Q: The target is a low molecular weight protein-tyrosine phosphatase from Burkholderiaceae.

Target sequence: MTKKYKVLFLCRENSARSIMAEALLRELGGHRFEAFSAGPEPAVRIHPLTVAQLRPGVSDLGMLCPKSWLEFTGEWAPRMDLVVALDDSVAAPHAPAFPGNPALCEWNIANPLADFLSEPERIRLFDKVFWQIVRQLSALIEAPQNEAMPARATPQCKPSCTGQFANL

Starting binder: MQTPFRSDGRAYLLARDPESGRYANLEITEEEYREAKANLDDEDVAEQLAAEYLEKARASGGTYSLRSLRDQ

Here is the predicted structure of the unmutated complex.
Amino acid sequence: MTKKYKVLFLCRENSARSIMAEALLRELGGHRFEAFSAGPEPAVRIHPLTVAQLRPGVSDLGMLCPKSWLEFTGEWAPRMDLVVALDDSVAAPHAPAFPGNPALCEWNIANPLADFLSEPERIRLFDKVFWQIVRQLSALIEAPQNEAMPARATPQCKPSCTGQFANL
Amino acid sequence: MQTPFRSDGRAYLLARDPESGRYANLEITEEEYREAKANLDDEDVAEQLAAEYLEKARASGGTYSLRSLRDQ
């Protein structure tokens, strides 16, 4: 079975950072990757600023919805090759064990939904976070052909930054 | 802002096009890739380089989005 490398992105609300990561990986690397996202406290809907940030370039926003990370822990859940925590609040030991023993990675990207921001400050933070996610995804996409990237509770999981460039 | 990256051995630049308001994913030369990588952390230089590469792309008759490059 020729299969795509399955990546699960986690953030607390699954309405901003992890949604952006899912959408961007699907757009930039969808021929090699299958992208998913979830969180422990899923929001009712995707945050409006997430939609605004993605709309200029993402082909299908209708496939994106907040969901519980418990949907990925069950016997029938798809097996992930990599789980990426966008910050430490959703990384081990806080995250549940996911089946299939996926590689684990932590990106440490600020939560753009933080309290006490003016609307202009929040818009700027969404943009900053978006480009931080793009930089992390660029490292993932540059990695060798769907190999799992080892994640040992480090802030970065970029094998291309360690000199591991894909021949692909 | 902008980010250079490789996919399938080819070099690209992802940038926001200020004229269209859309994201562009431009195929760039190896020299341009090295230039963009070397200046990632200098925000003013990175912005200037992205504008330069986008202008070259517009001169060749294209407007780009994230989706357009996945379909090459």

A: All structures and binding effects here are computed predictions, not laboratory measurements.

Q: Would the binder edits F5Y/L66I hurt how it sticks to the target?

A: Yes, they're predicted to hurt, so the start remains the working design. On the first strand, Y5 keeps target S138 and adds L28, but branched I66 loses the loop's contacts with target E27, G57 and V58. Either edit could be responsible.

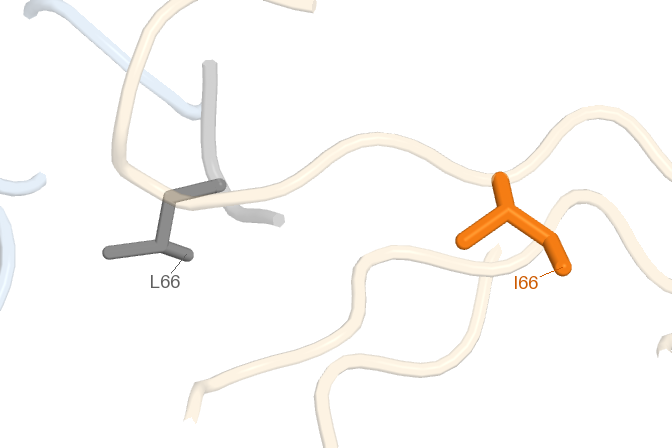
L66I, with the old binder overlaid on the new pose and no target residue near enough to draw; close-ups show old side chains gray, new ones orange and target residues blue. In every panel, a dashed line is a polar contact in that particular model; the description keeps to bonds found in a majority of the models.

Q: What does R6K/L14K do to the strength of the complex?

A: It's predicted to weaken it, and the pose changes. On the second strand, L14 lay against target W131 and V134; K14 instead hydrogen-bonds to the backbone of target A92 and A95. Position 6 loses its backbone hydrogen bond to target E142. A charge probably suits the original hydrophobic patch poorly.

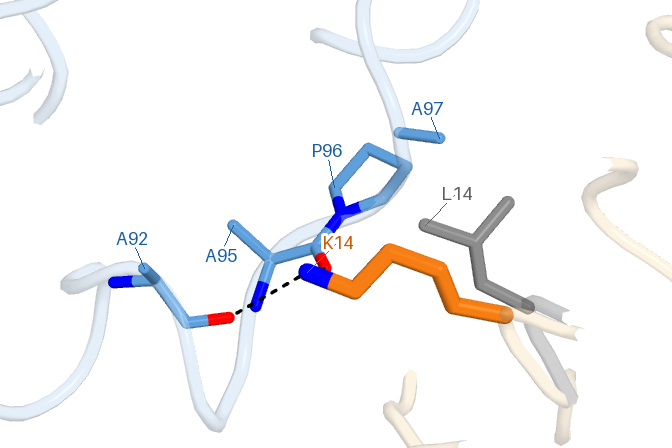
L14K near target A92, A95, P96 and A97, with the old binder overlaid on the new pose.

Q: Is binding preserved in the T3W/Y23F/R70N variant?

A: No, predicted binding drops. W3 adds contacts with target W131 and S138, but F23, on the third strand, lacks tyrosine's hydroxyl and loses the hydrogen bonds to target Q53. N70 makes no lasting contact, and binder D41 loses its salt bridge to target R135. The polar losses may outweigh the added packing.

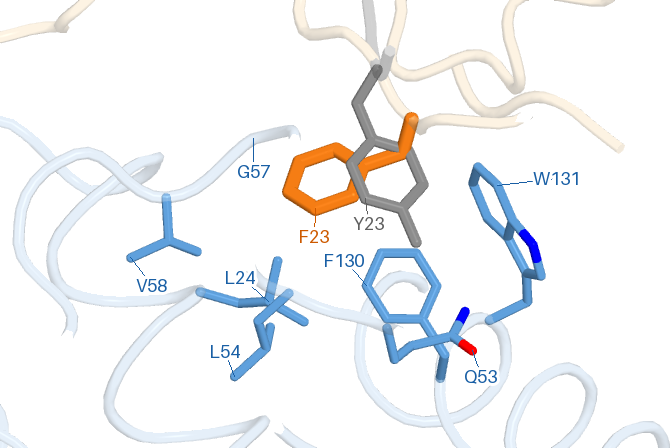
Y23F amid target Q53, F130 and W131.

Q: Would Q2M/D8S hurt binding?

A: No, likely no real effect. Position 2 only grazes target W131 either way. S8 gives up the loop's hydrogen bond to target H31, while binder R67 gains one to target S59, perhaps compensating.

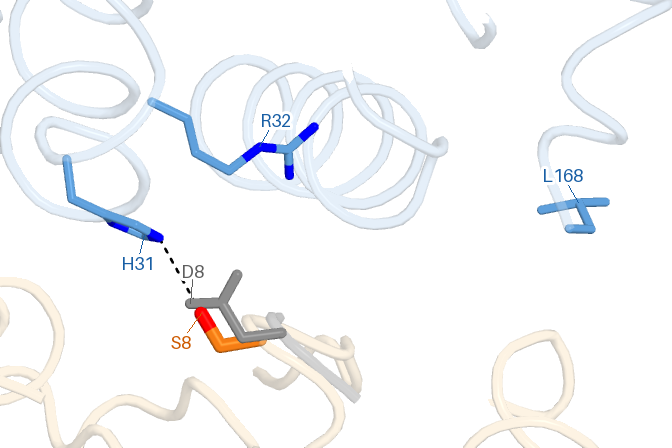
D8S beside target H31 and R32.

Q: What does R6L/R67A do to the complex's strength?

A: Nothing notable is predicted. L6 keeps the hydrogen bond to target E142, which uses the binder's backbone and so needs no arginine. A67 loses contact with target S59 at little apparent cost.

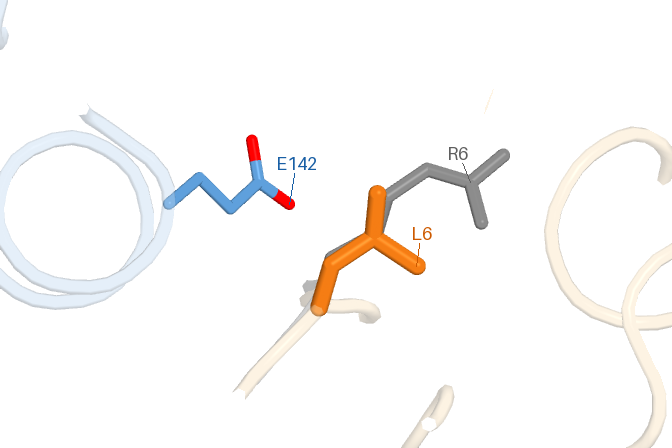
R6L beside target E142.

Q: Is binding preserved with M1G/Q2E?

A: Preserved and improved, by prediction, so this becomes the working design. The contacts don't explain why: M1 rested against target W131, whereas G1 only skims it, as position 2 does before and after.

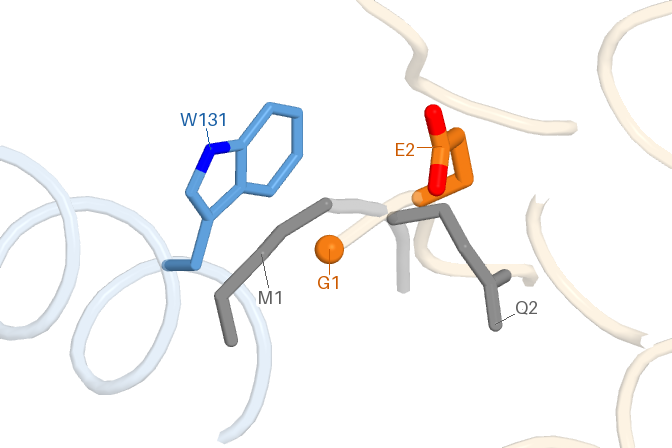
M1G and Q2E near target W131.

Q: Would T3V/L40E hurt binding?

A: Probably not; the prediction hardly moves. V3 replaces a hydroxyl with a methyl, keeping target V134 and R135 and adding W131. E40 largely loses leucine's contact with target R135 despite their opposite charges, and binder K37 loses its salt bridge to target E142.

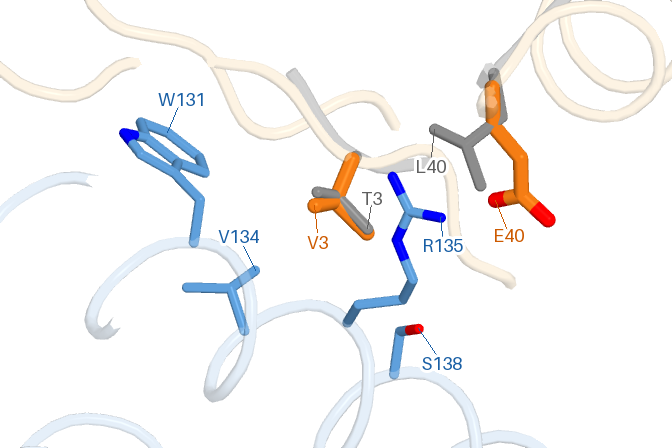
T3V and L40E with target W131, V134, R135 and S138.

Q: How does G21A/R70K affect the strength of the complex?

A: It weakens it in the prediction, for no reason the contacts reveal. Position 21 still just brushes target P56, and neither arginine nor lysine at 70 holds a lasting contact.

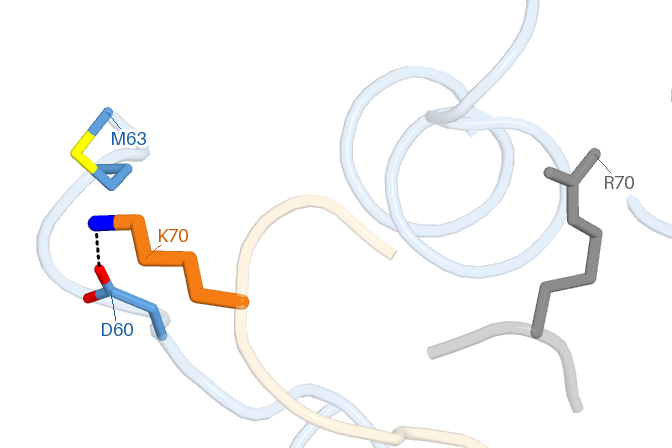
R70K near target D60 and M63, with the old binder overlaid on the new pose.

Q: Does Y23F/S68D preserve binding?

A: No, predicted binding falls sharply. F23 keeps the ring's contacts with target P56, G57, F130 and W131 but loses the hydrogen bonds to Q53. Position 68 stays peripheral, and binder R16 slips off target P56. The missing hydroxyl is a likely cause.

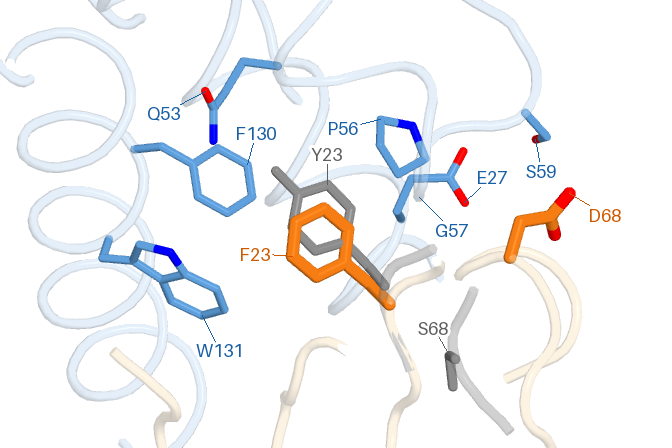
Y23F and S68D with target E27, Q53, P56, F130 and W131.

Q: Would E2K/R6S/L14R hurt binding?

A: Yes, it's predicted to hurt badly, and no reliable pose emerges. Position 2 was marginal and position 6 has tolerated leucine, so suspicion falls on charged R14 replacing the leucine against target W131 and V134. That echoes the lysine round, though neither isolates the edit.

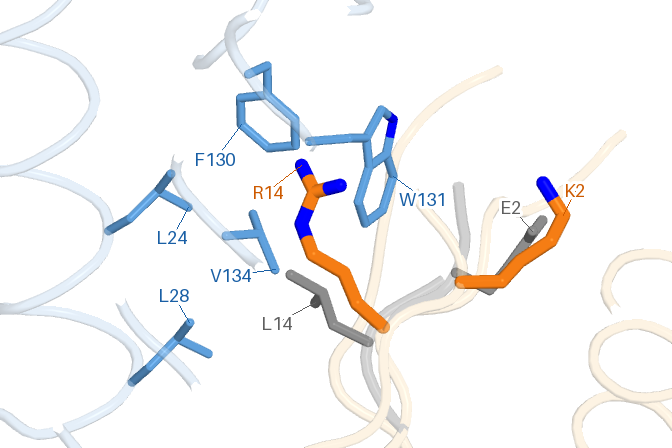
L14R and E2K overlaid on the earlier pose, with target L24, L28, F130, W131 and V134.

Q: What does E2D/Y23F do to the complex's strength?

A: It's predicted to weaken it greatly. D2 grazes target W131 just as E2 did, while F23 keeps its packing but again cannot hydrogen-bond to target Q53. Binder R16 trades target P56 for a salt bridge to D127. With so mild a companion edit, the hydroxyl looks important.

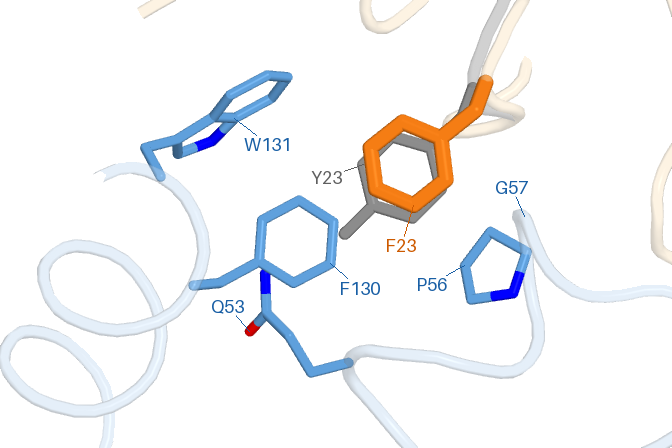
Y23F with target Q53, P56, G57, F130 and W131.

Q: Is binding preserved in the S7T/L14F/L66T variant?

A: Yes, and it's expected to improve, making this the working design. Where L14 reached target W131 and V134, F14 also reaches L24, L28 and F130, suggesting that the larger ring fills this hydrophobic patch better. T7 gains a hydrogen bond to target R32, and binder F5 adds target L28 and I141, while T66 loses target G57. No single edit can take the credit.

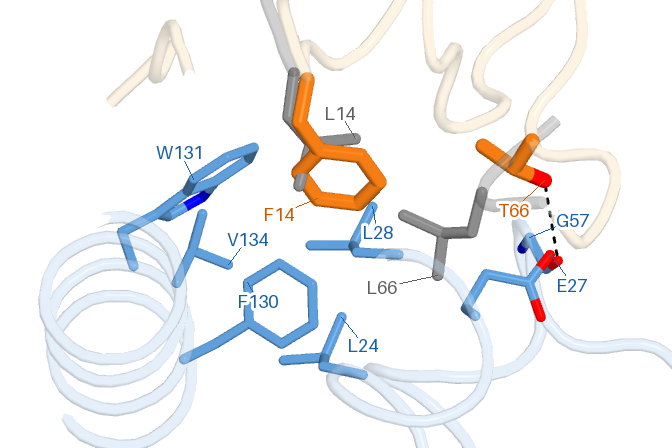
L14F and L66T with target L24, E27, L28, F130, W131 and V134.

Q: Would F14L/Y23E hurt binding?

A: Yes, severely by prediction, leaving no trustworthy pose. Both aromatic rings that met target F130 and W131 are gone. Leucine served at 14 earlier, so the likelier problem is E23, which would put a negative charge against that nonpolar surface.

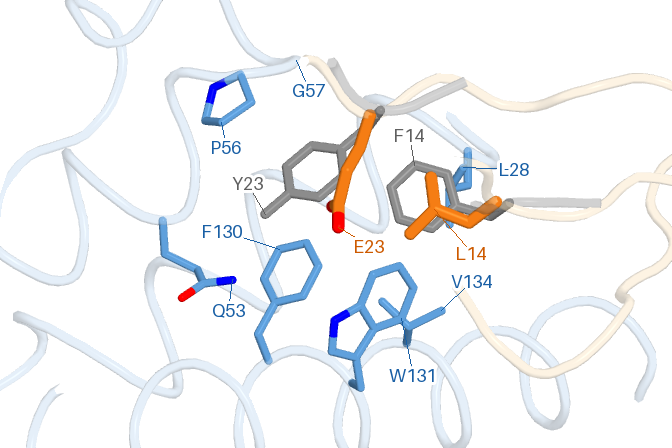
Y23E and F14L overlaid on the earlier pose, with target L28, Q53, P56, F130, W131 and V134.

Q: What does R16W/R67S do to the strength of the complex?

A: It's predicted to strengthen it, and this becomes the working design. On the second strand, R16 only brushed target P56 and W131; W16 settles against P56, plausibly because flat aromatic rings pair well with proline. S67 makes no lasting contact, but binder D71 gains a salt bridge to target K4 and contact with H31, so either edit may contribute.

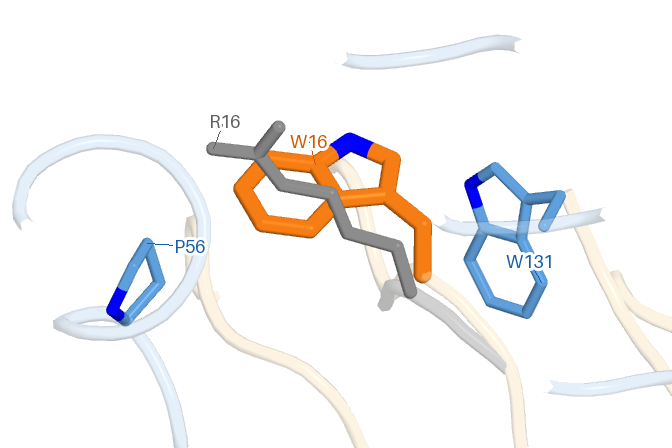
R16W beside target P56 and W131.

Q: Does T3V/S60A/Y64M preserve binding?

A: Yes, it's essentially preserved in the prediction, and the working design stays. T3 touched target V134, and V3 adds W131 and R135. Positions 60 and 64 stay off the interface, but binder L69 loses its backbone hydrogen bonds to target G30 and H31, possibly offsetting any gain.

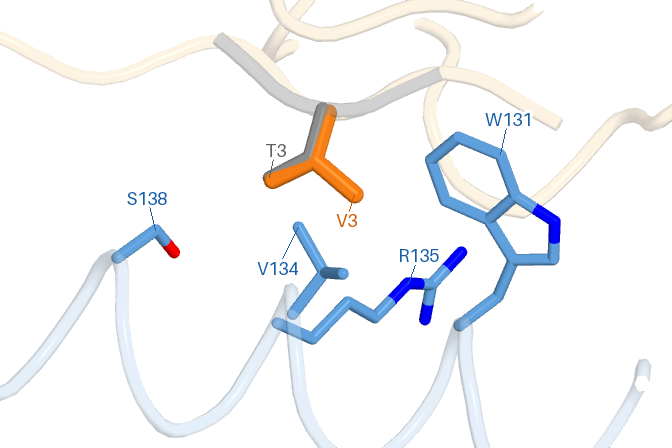
T3V with target W131, V134, R135 and S138.

Q: Would T3V/D8L/D71N hurt binding?

A: Yes, a large loss is predicted, with no dependable pose. V3 was tolerated in other rounds, which points to the loop aspartates. L8's side chain cannot replace the hydrogen bond to target H31, and neutral N71 cannot form the salt bridge to target K4. Serine was tolerated at 8 earlier, so losing that hydrogen bond alone may not explain it.

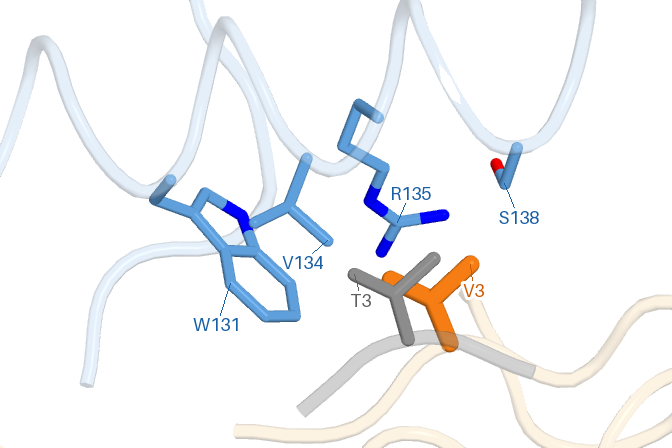
T3V shown against target W131, V134, R135 and S138.

Q: Which design comes out best overall?

A: The one carrying M1G/Q2E, S7T/L14F/L66T and R16W/R67S. It is predicted to bind far better than the start, with a confidently modelled interface.

Final sequence: GETPFRTDGRAYLFAWDPESGRYANLEITEEEYREAKANLDDEDVAEQLAAEYLEKARASGGTYSTSSLRDQ

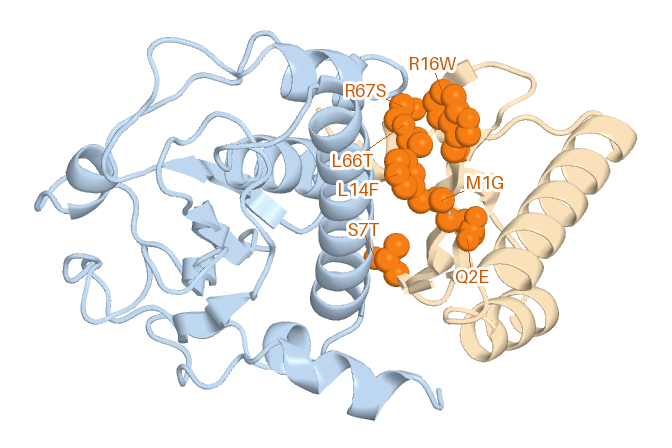
The final complex, with the target pale blue, the binder pale orange and side chains that differ from the start as orange spheres.

Q: What does this target want from a binder?

A: The predictions favor aromatic side chains on the binder's strands, covering the target's hydrophobic helix surfaces and nearby loop. F14 meets target L24, L28, F130, W131 and V134; F5 meets target L28, S138 and I141; and W16 meets target P56. Position 23 seems to need tyrosine, with its ring against target P56, F130 and W131 and its hydroxyl available to Q53.

Polar contacts surround this core. Binder T7 and D8 hydrogen-bond to target R32 and H31, and the backbones of binder R6 and L69 engage target E142 and the G30–H31 loop. Binder K37, D41, R70 and D71 form salt bridges with target E142, R135, E27 and K4, respectively.

Positions 60, 64 and 67 look tolerant, and 3 accepts threonine or valine. Although these edits all came in combinations, the predictions argue against a charge at 14 or 23, removing Y23's hydroxyl, or replacing D8 and D71 together.